Engineer: The target is alkyl hydroperoxide reductase from an unclassified Mesotoga.

Target sequence: MLLKGEKAEDFSLFGSDLKEYKLNEYLGKKVVLVFYPGAFTSVCQKELCTFRDSLANFESMNAVILGISMDSPFANKAFKEQNSLSFQLLSDVAGEVSRKYGGVHQDFSGVKGLVVSKRAVFIVNRDSKIAYTWVSDDPRVEPDYTEIANQLKRI

Starting binder, a minibinder: DIELLKKILITYNHASGFAKRGNKRDFFFYYAKFSDAASRFRTDDPETAEEVARKKAYLEGAAARLRRQ

This is the structural model for those sequences.
């Protein structure tokens, strides 16, 4: 997992609109990277909807939210539409970005061969350095949304 | 010591999450893992030391509250 003070690992991933999104295009902005196991799991739906409901607050602090999972752009499009998510959901299909950041679950939920992103939140500051790290090995555990907002105010 | 710090941060996230849900069994399981890792951790960085101390204090308070329920 990446730690506070480390340089954020750059990436280029496709969104639900089939367009390419690069982390380095957000230099000068604060970025909240939200890693999650996948669309339509109950815990990920609650988490992403909580970030959706806080989006105006995060935008007032010049923060951008990017959701990252190993789902396809097509699954992400359906998930985004069903839950009225306005922020991008990026497809780390091979899990390369997830492994560099928070890691992956093997055989998720007992499904042999199912590899998904661990739940993780990273705040990337305006200079592309990690300002906050939260990682969970237990998909039942939610991030501390209040702490994330507080950390954004400090940078 | 980096691996020990990562374990402290992850077990804190688990323990604090289960404390918020009132789940005693999973809380005390991860609190024990956190405490073991924190007891062995040493750092020269005052900011890191303060962060670990704050997390330790939070979980100690949660443990006391959950034992009374």
């Amino acid at each position: 997992m990446l730690l506070k003070g480390e340089k954020a690992e750059d990436f280029s991933l496709f969104g639900s609109d089939l367009k390419e999104y690069k982390l380095n295009e957000y230099l000068g902005k604060k970025v909240v990277l939200v890693f999650y196991p996948g669309a339509f799991t109950s815990v990920c739906q609650k988490e992403l909807c909580t970030f959706r409901d806080s989006l105006a607050n995060f935008e007032s602090m010049n923060a951008v939210i990017l959701g990252i999972s190993m789902d396809s752009p097509f699954a992400n499009k359906a998930f985004k539409e069903q839950n009225s998510l306005s922020f991008q959901l990026l497809s780390d299909v091979a899990g390369e970005v997830s492994r560099k950041y928070g890691g992956v679950h093997q055989d998720f939920s007992g499904v042999k061969g199912l590899v998904v992103s661990k739940r993780a939140v990273f705040i990337v500051n305006r200079d592309s350095k990690i300002a906050y790290t939260w990682v969970s090995d237990d998909p039942r555990v939610e991030p501390d949304y209040t702490e994330i907002a507080n950390q954004l105010k400090r940078i | 010591d980096i691996e020990l710090l990562k374990k402290i941060l992850i077990t804190y996230n688990h323990a604090s999450g289960f404390a918020k849900r009132g789940n005693k069994r999973d809380f005390f399981f991860y609190y024990a893992k956190f405490s073991d890792a924190a007891s062995r951790f040493r750092t020269d960085d005052p900011e890191t030391a303060e962060e670990v101390a704050r997390k330790k204090a939070y979980l100690e308070g949660a443990a006391a509250r959950l034992r009374r329920q």

Analyst: Every structure and outcome here comes from a computer prediction, with nothing measured in an assay.

Engineer: Does asparagine in place of the binder's Asp26 improve predicted binding?

Analyst: No, it is a predicted regression. Asp26, on the second helix, forms a salt bridge with the target's Arg140. Asparagine is similar in size but neutral, and hardly reaches that arginine, so the charge probably matters. The starting binder remains the working design.

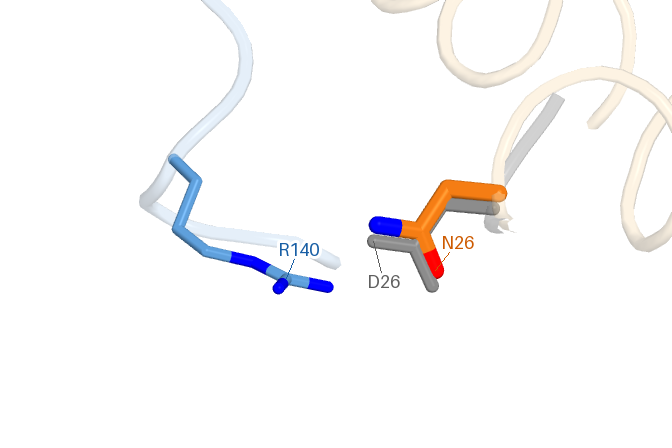
Asparagine in place of Asp26 near the target's Arg140, with the old side chain gray, the new one orange and target residues blue. Only one of the repeated predictions is pictured each time, with dashes for its possible hydrogen bonds; the text counts only contacts that most of the models share.

Engineer: With proline in place of Phe18 and arginine in place of Glu47, does the binder attach better?

Analyst: No, it is predicted to attach far less well, with no reliable docking. Phe18, on the first helix, lies against the target's Asp138, Arg140 and Val141, while Glu47, on the third, has no lasting contact. Proline removes the ring and can disrupt a helix, making it the likelier culprit, though the edits come together.

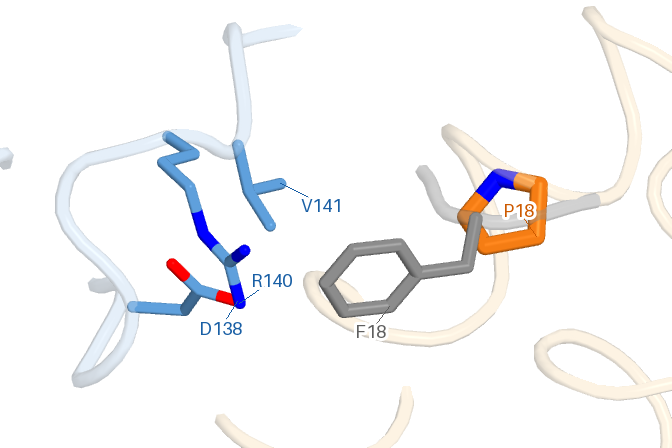
Proline in place of Phe18, with the target's Asp138, Arg140 and Val141.

Engineer: Does tryptophan in place of Glu47 help or hurt?

Analyst: It hurts predicted binding. Neither side chain holds a steady contact with the target, so the contacts don't explain the loss.

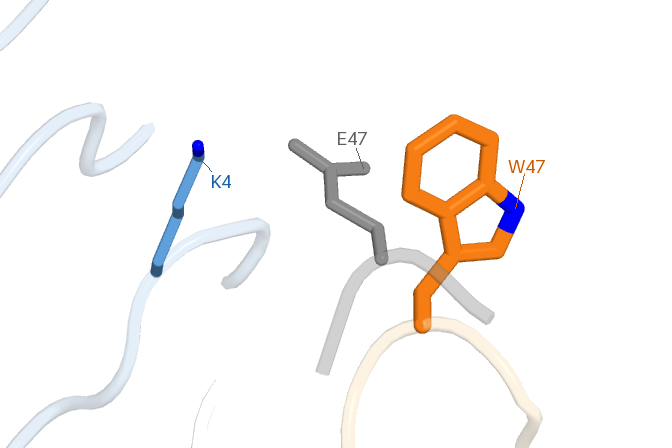
Tryptophan in place of Glu47, with the target's Lys4.

Engineer: Does serine in place of Lys20 make a stronger binder or a weaker one?

Analyst: A weaker one, by prediction. Lys20 reaches from the first helix to form a salt bridge with the target's Asp144. Serine, short and uncharged, loses that contact, which likely accounts for the drop.

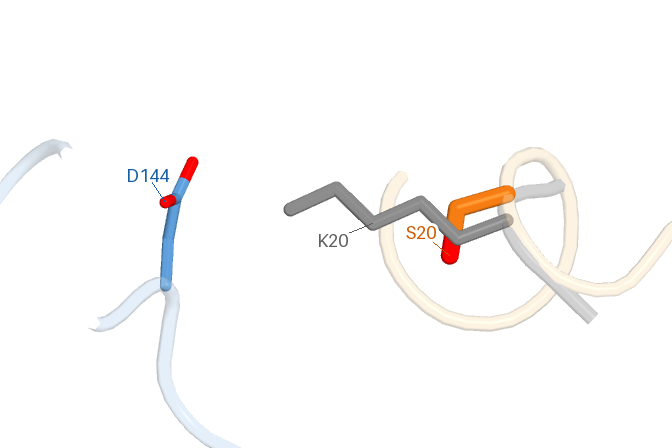
Serine in place of Lys20, with the target's Asp144.

Engineer: What do glutamine in place of Asn13 and threonine in place of Phe18 do to the strength of the complex?

Analyst: They weaken it greatly in the prediction, and its arrangement becomes uncertain. Asn13, on the first helix, rests against the target's strand residue Trp134 and hydrogen bonds to it and to the backbone of Val135. Glutamine may be too long for that fit, and threonine lacks Phe18's broad ring. Either could be responsible.

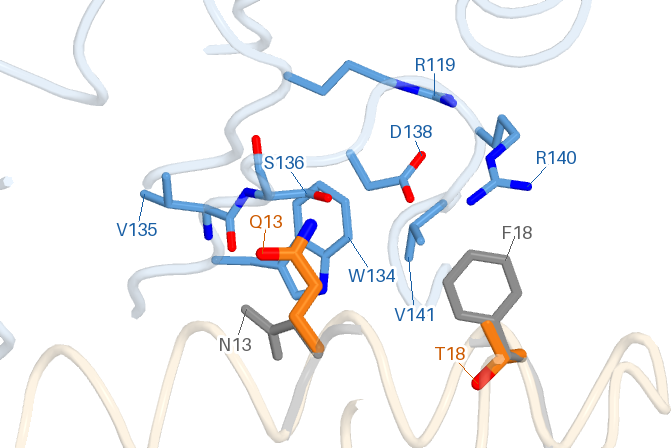
Glutamine in place of Asn13 and threonine in place of Phe18, overlaid on the earlier pose, with target residues including Trp134, Val135, Asp138, Arg140 and Val141.

Engineer: Should tyrosine in place of Ile10, with glutamine in place of Glu47, bind worse than the working design?

Analyst: Yes, far worse is expected, and no convincing pose emerges. Ile10, on the first helix, sits against the target's Met1, where a bulky ring may not fit. Glu47 has no steady contact to lose, but changing it alone has already hurt, so I can't blame tyrosine alone.

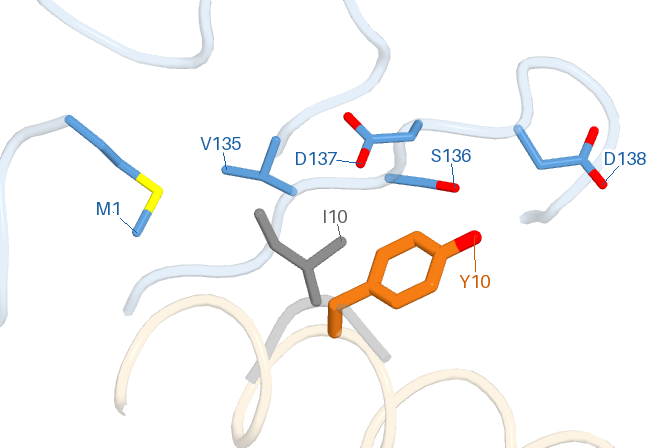
Tyrosine in place of Ile10, with the target's Met1 and Val135 through Asp138.

Engineer: Is valine in place of Ile10 an improvement?

Analyst: No, predicted binding is neither better nor worse. Valine still touches the target's Met1, suggesting that isoleucine's extra carbon adds little. The working design keeps Ile10.

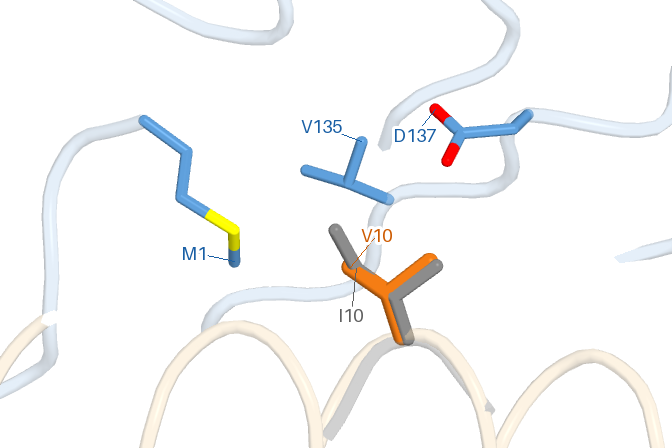
Valine in place of Ile10, with the target's Met1, Val135 and Asp137.

Engineer: Does the binder attach better with glycine in place of Leu5 and leucine in place of Phe18?

Analyst: No, much less well in the prediction, which finds no dependable placement. Leu5 only grazes the target's Leu3, but glycine could loosen the first helix. Leucine at 18 stays hydrophobic yet lacks the flat ring that meets the target's loop. Their effects can't be separated.

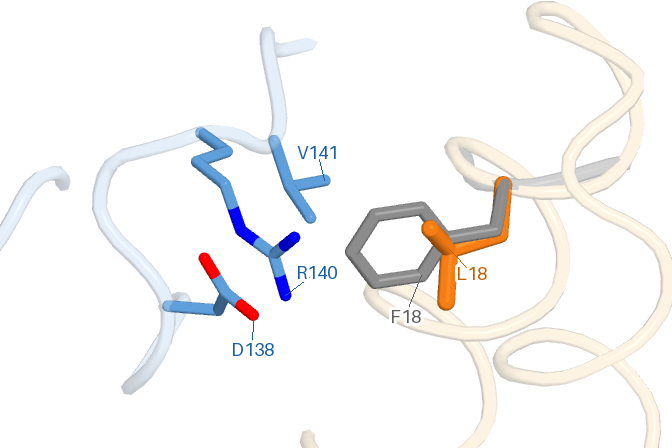
Leucine in place of Phe18, overlaid on the earlier pose, with the target's Asp138, Arg140 and Val141.

Engineer: Do leucine in place of His14 and glutamate in place of Arg21 help or hurt?

Analyst: Together they hurt predicted binding. His14, on the first helix, hydrogen bonds to the target's Ser136 and the backbone of Asp137. Leucine nestles against Ser136, Asp138 and Val141 but cannot make those bonds. Further along the helix, Arg21 bonds to the backbone of the target's Arg140, a residue glutamate scarcely touches. Either loss could matter.

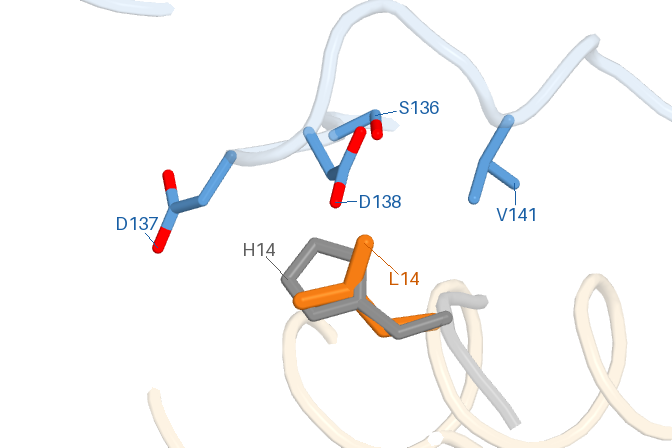
Leucine in place of His14, with the target's Ser136, Asp137, Asp138 and Val141.

Engineer: Is the design with threonine in place of His14 a stronger binder or a weaker one?

Analyst: A stronger one, as predicted, and it becomes the working design. Threonine keeps the hydrogen bonds to the target's Ser136 and Asp137 backbone, and still lies against Asp138. New contacts appear elsewhere: the binder's Leu9 meets Met1, its Ile10 meets Ser136, and its Tyr30 meets Asp138. A smaller polar side chain may let the helices settle closer.

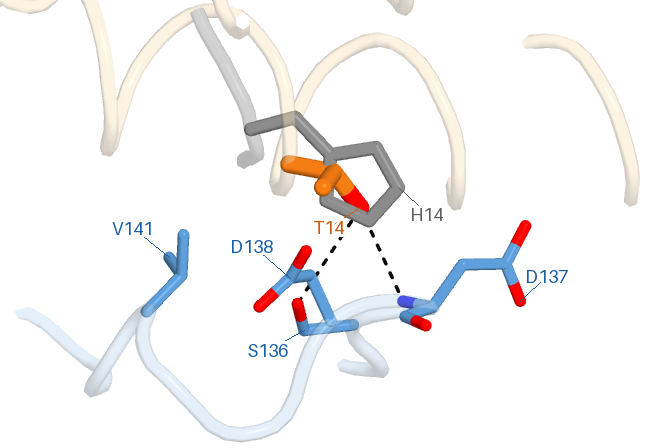
Threonine in place of His14, with the target's Ser136, Asp137, Asp138 and Val141.

Engineer: What does glutamate in place of Lys6 do to the complex?

Analyst: It weakens the modelled complex. Lys6, on the first helix, leans on the target's Met1. Glutamate keeps that contact and adds a hydrogen bond to Met1's backbone, so the contacts don't explain the drop. Negative charge may be unwelcome near this acidic surface.

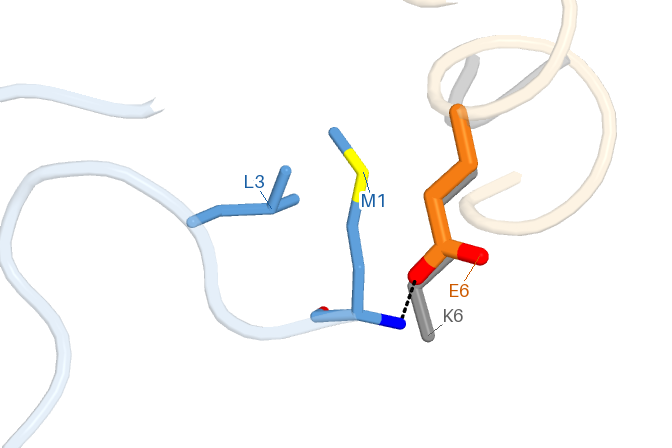
Glutamate in place of Lys6, with the target's Met1 and Leu3.

Engineer: Should leucine in place of Asn13 bind worse than the working design?

Analyst: Yes, it is predicted to bind far worse, with no trustworthy pose. Asn13 lies against the target's Trp134 and bonds to the Val135 backbone. Leucine is roughly the same size but has no amide, which suggests that the hydrogen bond is important.

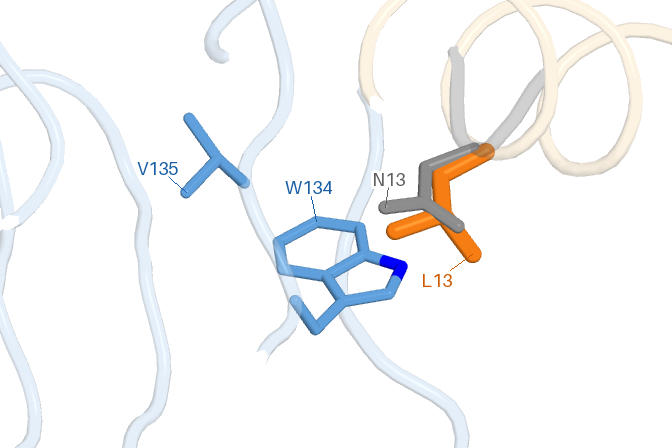
Leucine in place of Asn13, overlaid on the earlier pose, with the target's Trp134 and Val135.

Engineer: Do valine in place of Ile2 and methionine in place of Lys6 improve binding?

Analyst: No, they bring a large predicted regression and leave the docking unresolved. At the start of the first helix, Ile2 touches the target's Leu3 and Lys6 touches Met1. Valine shortens the reach and methionine removes a positive charge, but neither effect is isolated.

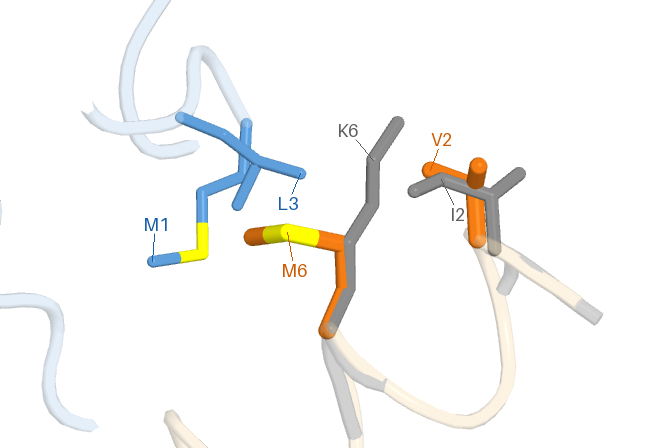
Valine in place of Ile2 and methionine in place of Lys6, overlaid on the earlier pose, with the target's Met1 and Leu3.

Engineer: Does the binder attach better with isoleucine in place of Asn13?

Analyst: No, it is expected to attach far less well, and has no clear pose. Like leucine, isoleucine cannot offer a side-chain hydrogen bond to the target's Val135 backbone. Hydrophobic contact with Trp134 is apparently no substitute.

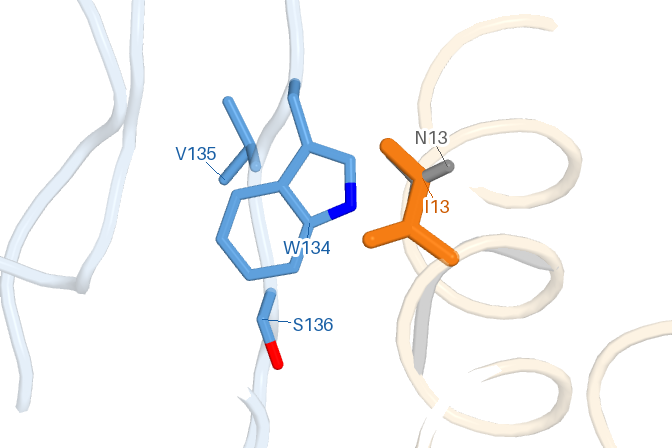
Isoleucine in place of Asn13, overlaid on the earlier pose, with the target's Trp134, Val135 and Ser136.

Engineer: Do threonine in place of Asp26 and phenylalanine in place of Tyr30 help or hurt?

Analyst: They hurt in the prediction. Both sit on the second helix. Threonine gives up the salt bridge to the target's Arg140, as asparagine does. Phenylalanine still rests on the target's Asp138 but lacks the hydroxyl through which Tyr30 bonds to it. Both losses plausibly contribute.

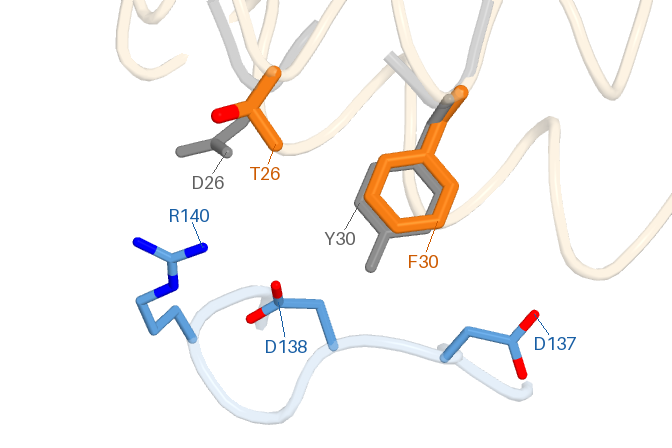
Threonine in place of Asp26 and phenylalanine in place of Tyr30, with the target's Asp137, Asp138 and Arg140.

Engineer: With threonine in place of Ile10 and glutamine in place of Arg21, is the binder stronger or weaker?

Analyst: Stronger by prediction, and both edits join Thr14 in the working design. Ile10 lies against the target's Met1, Val135, Ser136 and Asp137. Threonine stays against Met1 and Val135 while its hydroxyl bonds to Asp137. Glutamine preserves the bond to the target's Arg140 backbone without putting a positive charge beside that arginine. Either edit, or both, could supply the gain.

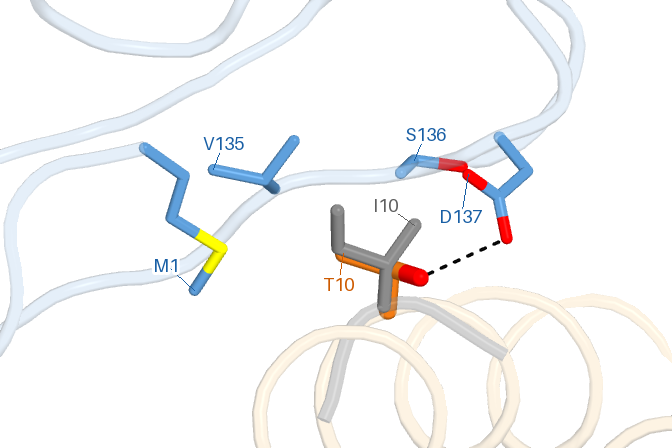
Threonine in place of Ile10, with the target's Met1, Val135, Ser136 and Asp137.

Engineer: What do leucine in place of Lys6 and phenylalanine in place of Tyr30 do to the complex?

Analyst: They weaken it sharply in the prediction, so neither is kept. Leucine touches the target's Met1 and Leu3 as lysine does, but carries no charge. Phenylalanine lies against the target's Asp137 and Asp138, without tyrosine's hydrogen bond to Asp138. The binder's Thr14 gains contact with Asp137, while its Leu9 loses Met1. The lost charge and hydroxyl are both suspects.

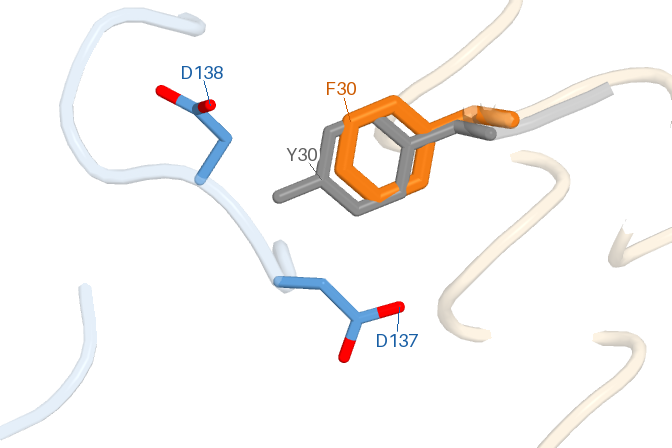
Phenylalanine in place of Tyr30, with the target's Asp137 and Asp138.

Engineer: Which design is best overall?

Analyst: The one with threonine in place of both Ile10 and His14, and glutamine in place of Arg21. It is predicted to bind far better than the start, with a confidently modelled interface.

Final sequence: DIELLKKILTTYNTASGFAKQGNKRDFFFYYAKFSDAASRFRTDDPETAEEVARKKAYLEGAAARLRRQ

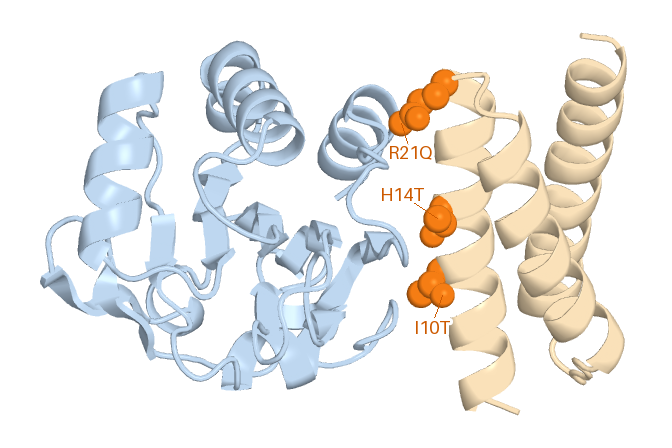
The final complex, with the target pale blue, the binder pale orange, and the changed side chains Thr10, Thr14 and Gln21 as orange spheres.

Engineer: What does this target want from a binder?

Analyst: The predictions favor compact polar side chains along the target's Trp134 to Asp138 stretch: the binder's Asn13 for the Val135 backbone, Thr14 for Ser136 and the Asp137 backbone, and Thr10 for Asp137. They also favor complementary charges, with the binder's Asp26 facing Arg140 and its Lys20 facing Asp144. At binder position 21, glutamine is enough to hold the Arg140 backbone.

Around these, the favored design sets Ile2, Lys6 and Leu9 against the target's Met1 and Leu3 patch, Phe18's ring against Asp138, Arg140 and Val141, and Tyr30's hydroxyl on Asp138. The evidence for Thr10, Gln21, Ile2, Phe18 and Tyr30 comes only from paired edits, so it is less certain.

The predictions argue against hydrophobic replacements for Asn13, breaking either salt bridge, glutamate at 6 and tryptophan at 47. More tentatively, they disfavor a bulky ring at 10, losing the ring at 18, and swapping the polar groups at 6, 14 or 30 for purely hydrophobic ones.